# Nanobody mutations at a helical surface of shikimate kinase

The target is shikimate kinase, an enzyme of the pathway leading to aromatic amino acids. The site spans several helices and adjoining loops, where exposed aromatic side chains lie among charged and polar ones.

Target sequence: MKLVIIFGPQASGKMTIGHALEKSTELKLFHNHMTIELLAPYFGFSSEMWRLATKFRQEIFEAAADSGLYGMIFTYVWAFDLQNDWDYIDSVCTIIEERGGEVYFVELETALEERLERNKTPHRLQHKPSKRDTARSEQNLLTTMEQHRLNSHEGEITRERYIRIDNTHLSADEAAQRIKEEFQL

Starting nanobody: QVQLQESGGGLVQAGGSLRLTCALSERAISFYNVGWFRQPPGKEREFVASLDGDDDYTHYTDSVKGRFTISRDNAENTLYLQMNSLKTEDTAVYYCAAARGDGLDPDSPEVYWGQGTQVTVSS

Predicted starting complex, target first:
Amino acid sequence: MKLVIIFGPQASGKMTIGHALEKSTELKLFHNHMTIELLAPYFGFSSEMWRLATKFRQEIFEAAADSGLYGMIFTYVWAFDLQNDWDYIDSVCTIIEERGGEVYFVELETALEERLERNKTPHRLQHKPSKRDTARSEQNLLTTMEQHRLNSHEGEITRERYIRIDNTHLSADEAAQRIKEEFQL
Amino acid sequence: QVQLQESGGGLVQAGGSLRLTCALSERAISFYNVGWFRQPPGKEREFVASLDGDDDYTHYTDSVKGRFTISRDNAENTLYLQMNSLKTEDTAVYYCAAARGDGLDPDSPEVYWGQGTQVTVSS
Repeated sequence: MKLVIIFGPQASGKMTIGHALEKSTELKLFHNHMTIELLAPYFGFSSEMWRLATKFRQEIFEAAADSGLYGMIFTYVWAFDLQNDWDYIDSVCTIIEERGGEVYFVELETALEERLERNKTPHRLQHKPSKRDTARSEQNLLTTMEQHRLNSHEGEITRERYIRIDNTHLSADEAAQRIKEEFQL
Repeated sequence: QVQLQESGGGLVQAGGSLRLTCALSERAISFYNVGWFRQPPGKEREFVASLDGDDDYTHYTDSVKGRFTISRDNAENTLYLQMNSLKTEDTAVYYCAAARGDGLDPDSPEVYWGQGTQVTVSS
């Protein structure tokens, strides 16, 4: 079983590239929301629901790794200054690899100006932002970049199945095609 | 670390509306999963609504679905809860919450909380 982990900062195109890769391969995109949607009708949004959602995601990775499933795509915003993020990714890799699976790492880099442009796009039905509102949103994104490291340093990721893609000027289909070709997916 | 401040609570008659605001500081709202919890008088804190910071996917508890709308404004770094058709059962202290990771488990020490805003719905 093949697990492709796509990681990068917010507004780097992780989900759009994940969908494009799913469309062009036998990989299946796995959303964290699937376990929540399964469990919430029975448990509501209790602590039990959240506990089970986390456990079921782990067990789905275990079962998929032991199955005939070709593979899965998982997206993550990895803060490389946070040990908990490292520990989580290591736990997922252990699950897959102990069962004979392979994990592929795709790090997205997107130029700051392109991420700022994507950050201006409304996520909800909102009033159009003023110039002051846009400047505040941009400052908040910049502050997060100053306070958390959302791309790895050269050589920090030591895994062999790893690619770093500057997708600033790539479409999602172009980025997905490059991933597919690099890892022969 | 992210800091959260709720506002917009108050006294309102049943059938009325309120809009709660949660201002985030120190961190961009899109870095977190965010949501609203409430604590009715004499009861445990309970989930109301959540919004995923990366893809804006939303969840609602059944008792508020169709009446409450969660949203955010990245430019203002602010989370909202629009509460319509309010009922006396909606009387509670409302808390804003933010977390990295898989969700907003209220028992997790990794969830950041605001101080709360009182909503009182009179009959």

All structures and changes in binding come from a computational model, and none is measured. Numbering is sequential along each chain and follows no antibody scheme. Mutations are always in the nanobody, and each candidate is built on and compared with the baseline, the best design up to that point.

## The H33 patch and neighbouring loops

The first candidate is Y57N in CDR2, where the tyrosine packs against target H33 and E37 and hydrogen-bonds to E37. It is predicted to bind much worse. No reliable pose emerges, but a likely reason is that asparagine, although polar, is too small to replace the ring's contact surface.

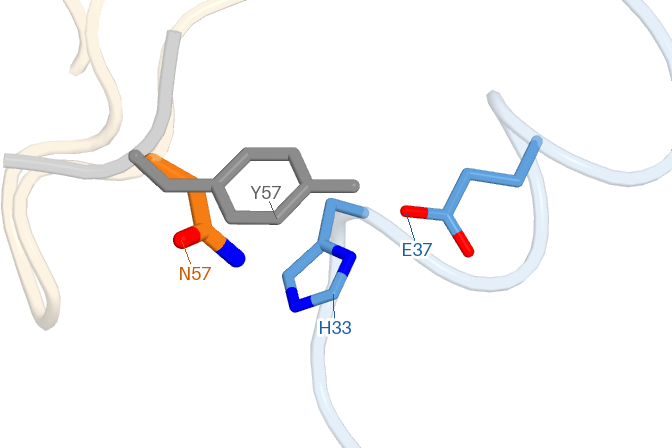
Y57N beside target H33 and E37, with the old side chain gray, the new one orange and target residues blue. Throughout, dashed lines are the polar contacts of just the one model drawn; the text follows the consensus of the predictions, so the two can differ.

F31L/D56G/D102P alters all three CDRs. Binder F31 rests on target H148 and L150, binder D56 has no consistent partner, and binder D102 forms a salt bridge with target R57. The predicted effect is negative. The model cannot place this candidate confidently, and no single mutation can be blamed.

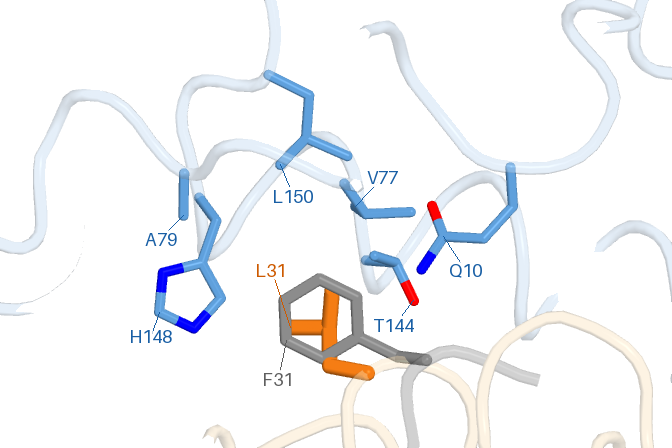
F31L with target Q10, V77, T144, H148 and L150.

D55L replaces a CDR2 aspartate that lies against target H33 and hydrogen-bonds to it. This is predicted to be harmful. The pose is uncertain, though leucine's inability to make that bond is a plausible cause.

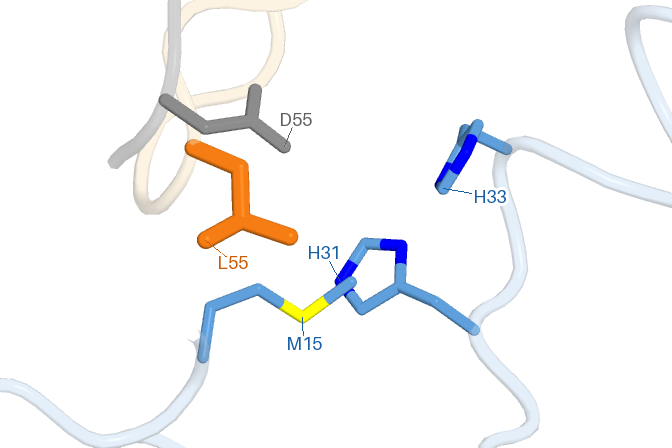
D55L near target M15, H31 and H33.

F31Y/G103L/D105Y adds a hydroxyl to the ring on target H148 and L150. It also enlarges a glycine that grazes target W50 and an aspartate that packs against it. The candidate is predicted to bind worse, and without a dependable pose the contacts offer no explanation.

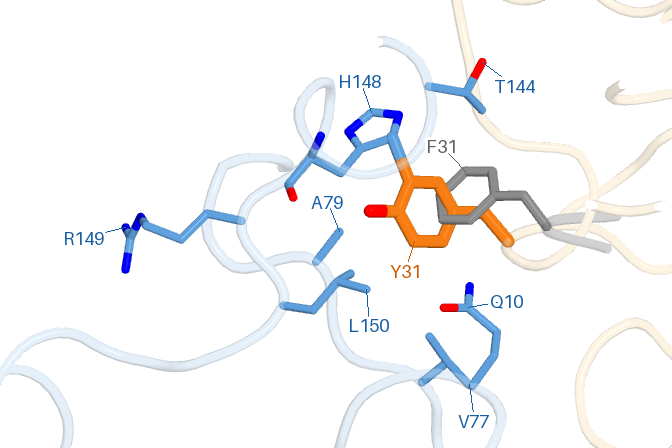
F31Y with target V77, T144, H148 and L150.

Y57F/D102P/G103L removes the hydroxyl from the tyrosine bonded to target E37, replaces the aspartate paired with target R57, and enlarges the glycine near target W50. It is predicted to bind better and becomes the baseline. Binder F57 still packs on target H33 and E37, so the hydroxyl appears dispensable here. Binder P102 meets target N32, R57 and Y88, while binder L103 reaches target I36, A53, T54 and R57. Broader nonpolar packing may outweigh the lost polar bonds, although no mutation is isolated. D102P and G103L each appeared in an unfavorable combination earlier, so a combined result is a poor verdict on its parts.

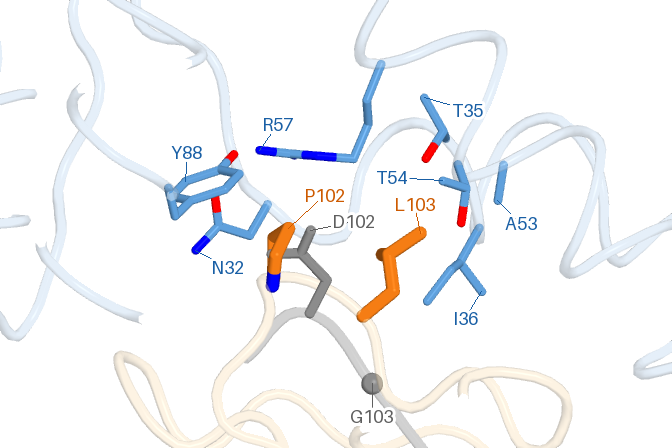
D102P and G103L among target N32, I36, A53, T54, R57 and Y88.

S30F/F57S/P102D changes a serine hydrogen-bonded to target Q10, the ring on target H33 and E37, and the proline against target N32, R57 and Y88. The predicted effect is strongly negative, and the pose is unresolved. Losing the ring at binder position 57 fits the Y57N result, but the other mutations may contribute.

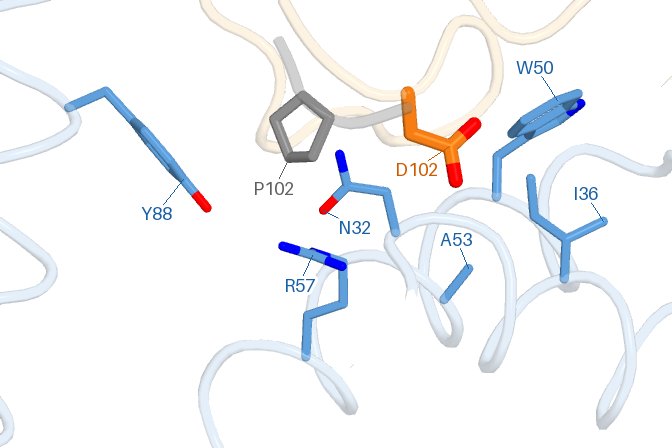
P102D, overlaid on the baseline pose, with target N32, R57 and Y88.

## The W50 helix and the Q10 loop

Binder D107 in CDR3 hydrogen-bonds to target S47. The mutation D107N is predicted to be helpful and is carried forward. Asparagine bonds to both the side chain and the backbone of S47, although binder L103 loses its contact with target T54. An amide can donate as well as accept hydrogen bonds, which may suit this spot better than a carboxylate.

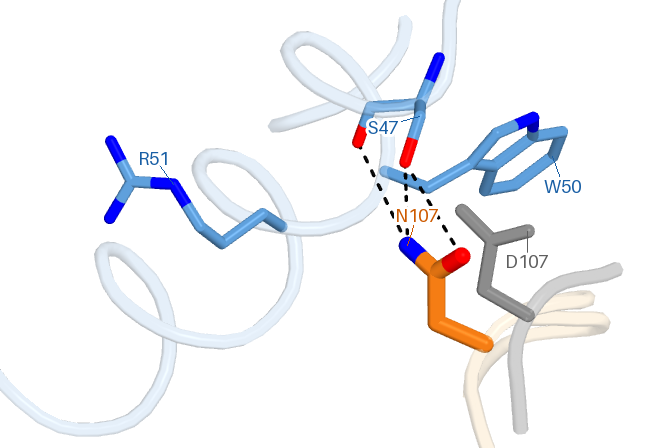
D107N beside target S47, W50 and R51.

S30R lengthens a CDR1 serine that sits against target Q10. This candidate is predicted to bind worse. Arginine keeps that contact and adds a hydrogen bond to target N119, but binder R27 no longer packs on target H148. The new bond may not repay the disturbance to the loop.

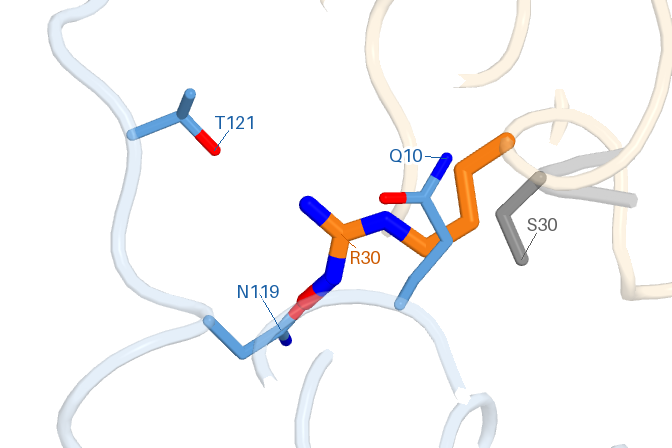
S30R with target Q10, N119 and T121.

D105T replaces the aspartate that packs on target W50 and now also hydrogen-bonds to target T54. The predicted effect is negative. Threonine only brushes these residues. Binder R27 gains a salt bridge to target E146, but binder A28, F31 and L103 each lose some packing. Threonine's shorter reach probably keeps it from serving both W50 and T54.

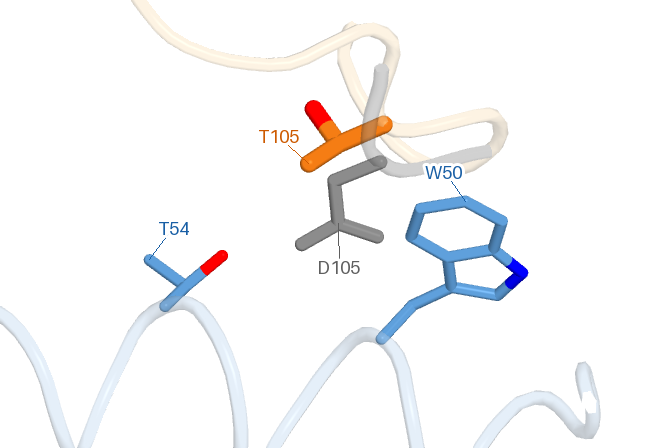
D105T next to target W50 and T54.

D105P puts proline in place of the same aspartate, between target W50 and T54. It is predicted to bind far worse. Proline retains packing on W50 but makes no bond to T54. Both substitutions lose that bond, suggesting that it matters, and proline may also constrain the loop unfavorably.

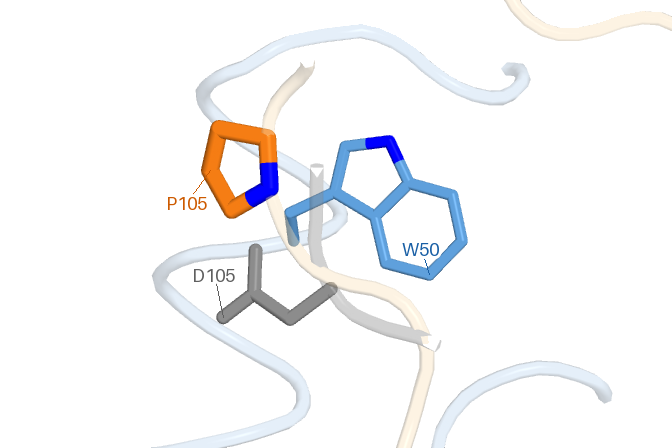
D105P against target W50, with the baseline overlaid on the candidate's pose.

## The V77 region and its surroundings

A28Y/F57H/P106L changes residues that lie, respectively, on target T144, on H33 and E37, and on W50. The combination is predicted to be very harmful, and no trustworthy pose results. Histidine may be too small or polar a ring for binder position 57, but its effect cannot be separated from the others.

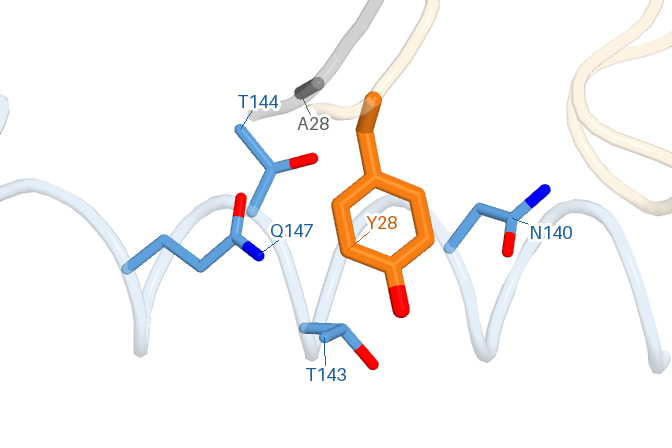
A28Y near target N140, T143, T144 and Q147.

In R27H/D55L/R100L, the first arginine contacts target Q147 and H148, and the aspartate bonds to target H33. Binder R100 bonds to the backbone of target V77, packs on L82 and forms a salt bridge with D85. Predicted binding is much worse, with no settled pose. D55L was already unfavorable alone, and leucine at binder position 100 can supply neither of arginine's polar interactions.

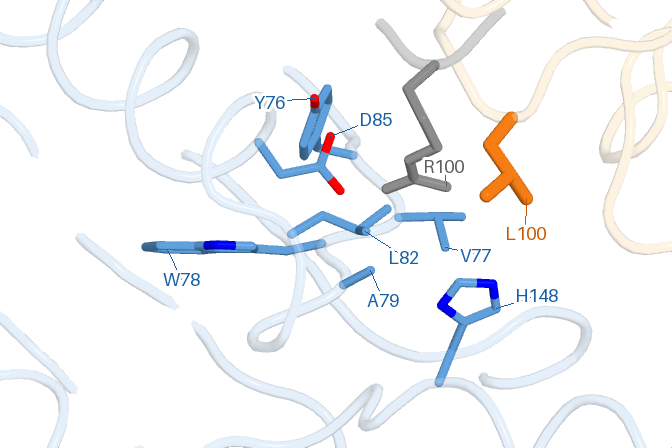
R100L among target V77, L82, D85 and H148.

S30Y/D54N/P102R replaces the serine on target Q10, an aspartate bonded to target K14 and T75, and the proline on target N32, R57 and Y88. The candidate is predicted to bind worse. In a shifted pose, binder Y30 packs on target Q10, V77 and T144, and binder N54 bonds to the V77 backbone, which binder R100 releases. Binder R102 hardly reaches target R57. Lost proline packing and repulsion between these arginines could both contribute.

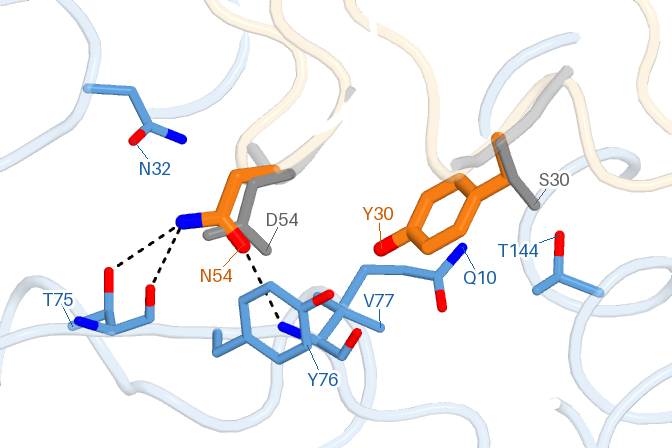
D54N and S30Y with target Q10, T75, V77 and T144, the baseline overlaid on the candidate's pose.

D52R/D54T/L103F alters an aspartate at the fringe of target N32 and H33, the aspartate bonded to target K14 and T75, and the leucine on target I36, A53 and R57. The predicted effect is strongly negative. The model finds no convincing pose, so crowding by the larger side chains and loss of the salt bridge to K14 remain conjectures.

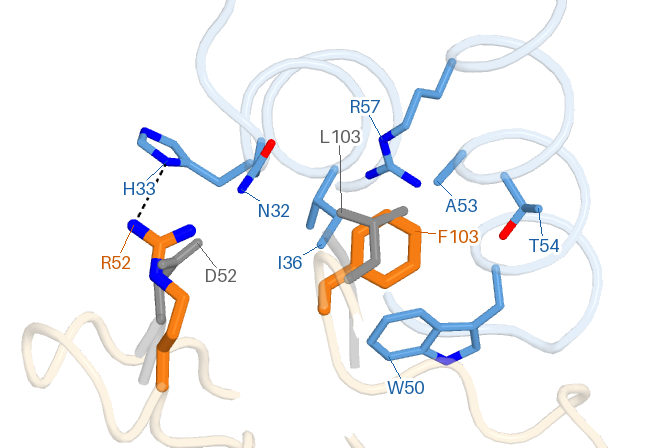
L103F and D52R with target N32, H33, I36, A53 and R57.

G53F/D55I/L104A changes a glycine whose backbone bonds to target Q10, the aspartate bonded to target H33, and a leucine in marginal contact with target W50. It is predicted to bind much worse, and its placement is uncertain. Isoleucine lacks a polar group, as leucine did at binder position 55, and phenylalanine may not fit where glycine approaches the target closely.

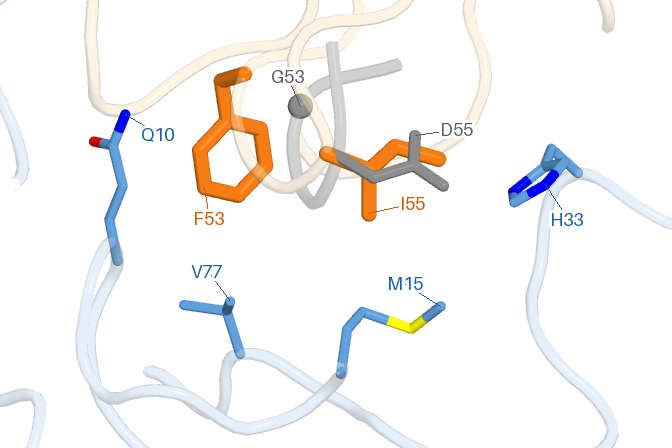
G53F and D55I near target Q10, M15, H33 and V77.

## The T144 to H148 edge

F31L/A99R/E110K replaces the ring on target V77, H148 and L150, an alanine with no persistent contact, and a glutamate hydrogen-bonded to target N84. The combination is predicted to be helpful and becomes the baseline. Binder L31 packs on target T144 and H148, while binder R99 and K110 have no stable partners. Binder D54 loses its salt bridge to target K14, and binder A28 and P102 lose some packing. These contacts do not explain the gain. Added positive charge could complement a target that is acidic overall, but this is untested.

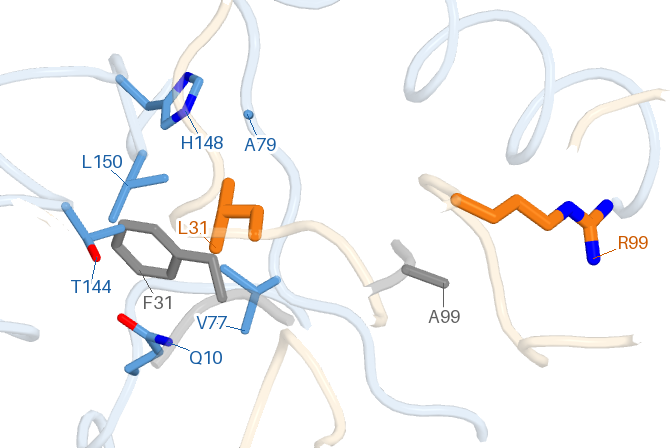
F31L and A99R with target V77, T144, H148 and L150.

S30Y/L31T/T58A changes a serine that now packs on target T144 and bonds to Q147, the leucine on target T144 and H148, and a threonine just touching target Q126. The predicted effect is strongly negative, and no pose is well supported. Enlarging binder S30 again accompanies a decline, although the smaller, more polar threonine at position 31 could also be responsible.

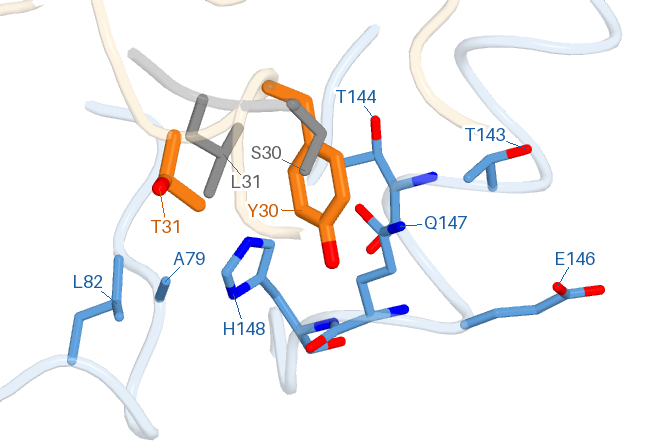
S30Y and L31T, overlaid on the baseline pose, near target T144, Q147 and H148.

## What the target favors

The best design carries F31L/Y57F/A99R/D102P/G103L/D107N/E110K. It is predicted to bind far better than the starting nanobody, with moderate confidence in the modelled interface.

Final nanobody: QVQLQESGGGLVQAGGSLRLTCALSERAISLYNVGWFRQPPGKEREFVASLDGDDDFTHYTDSVKGRFTISRDNAENTLYLQMNSLKTEDTAVYYCAARRGPLLDPNSPKVYWGQGTQVTVSS

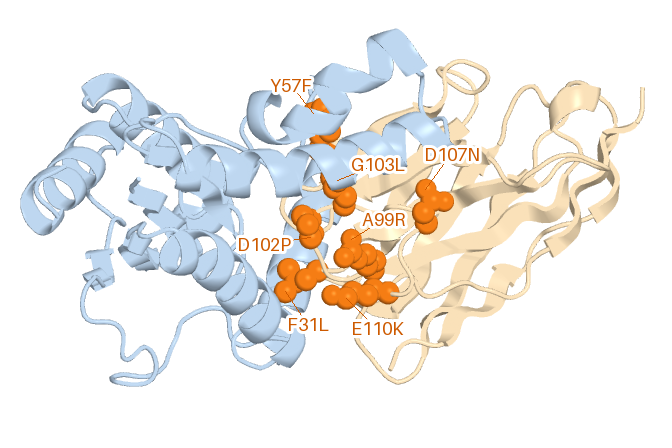
The final complex, with the target pale blue, the nanobody pale orange and mutated side chains as orange spheres.

The predictions favor phenylalanine or tyrosine at binder position 57 against target H33, with binder F47 and H59 covering target F45 nearby. In CDR3, they favor proline at 102 against target R57 and Y88 and leucine at 103 against target I36 and A53, though these were gained together with Y57F. Binder L31 provides nonpolar packing on target T144 and H148, and it too was gained only in combination.

Polar contacts complete the modelled interface. Binder D105 packs on target W50 alongside binder P106 and bonds to target T54, and binder R100 links the target V77 backbone and D85. Binder G53 and D54 bond to target Q10 through their backbones, and framework R72 and N74 engage target N140. Single mutations favor aspartate over leucine at binder position 55 and asparagine over aspartate at 107, although neither residue keeps a steady contact in the final model.

The predictions argue against small polar residues at binder position 57, aliphatic replacements at 55, bulky side chains at 30, and substitutions at 105 that give up the bond to target T54.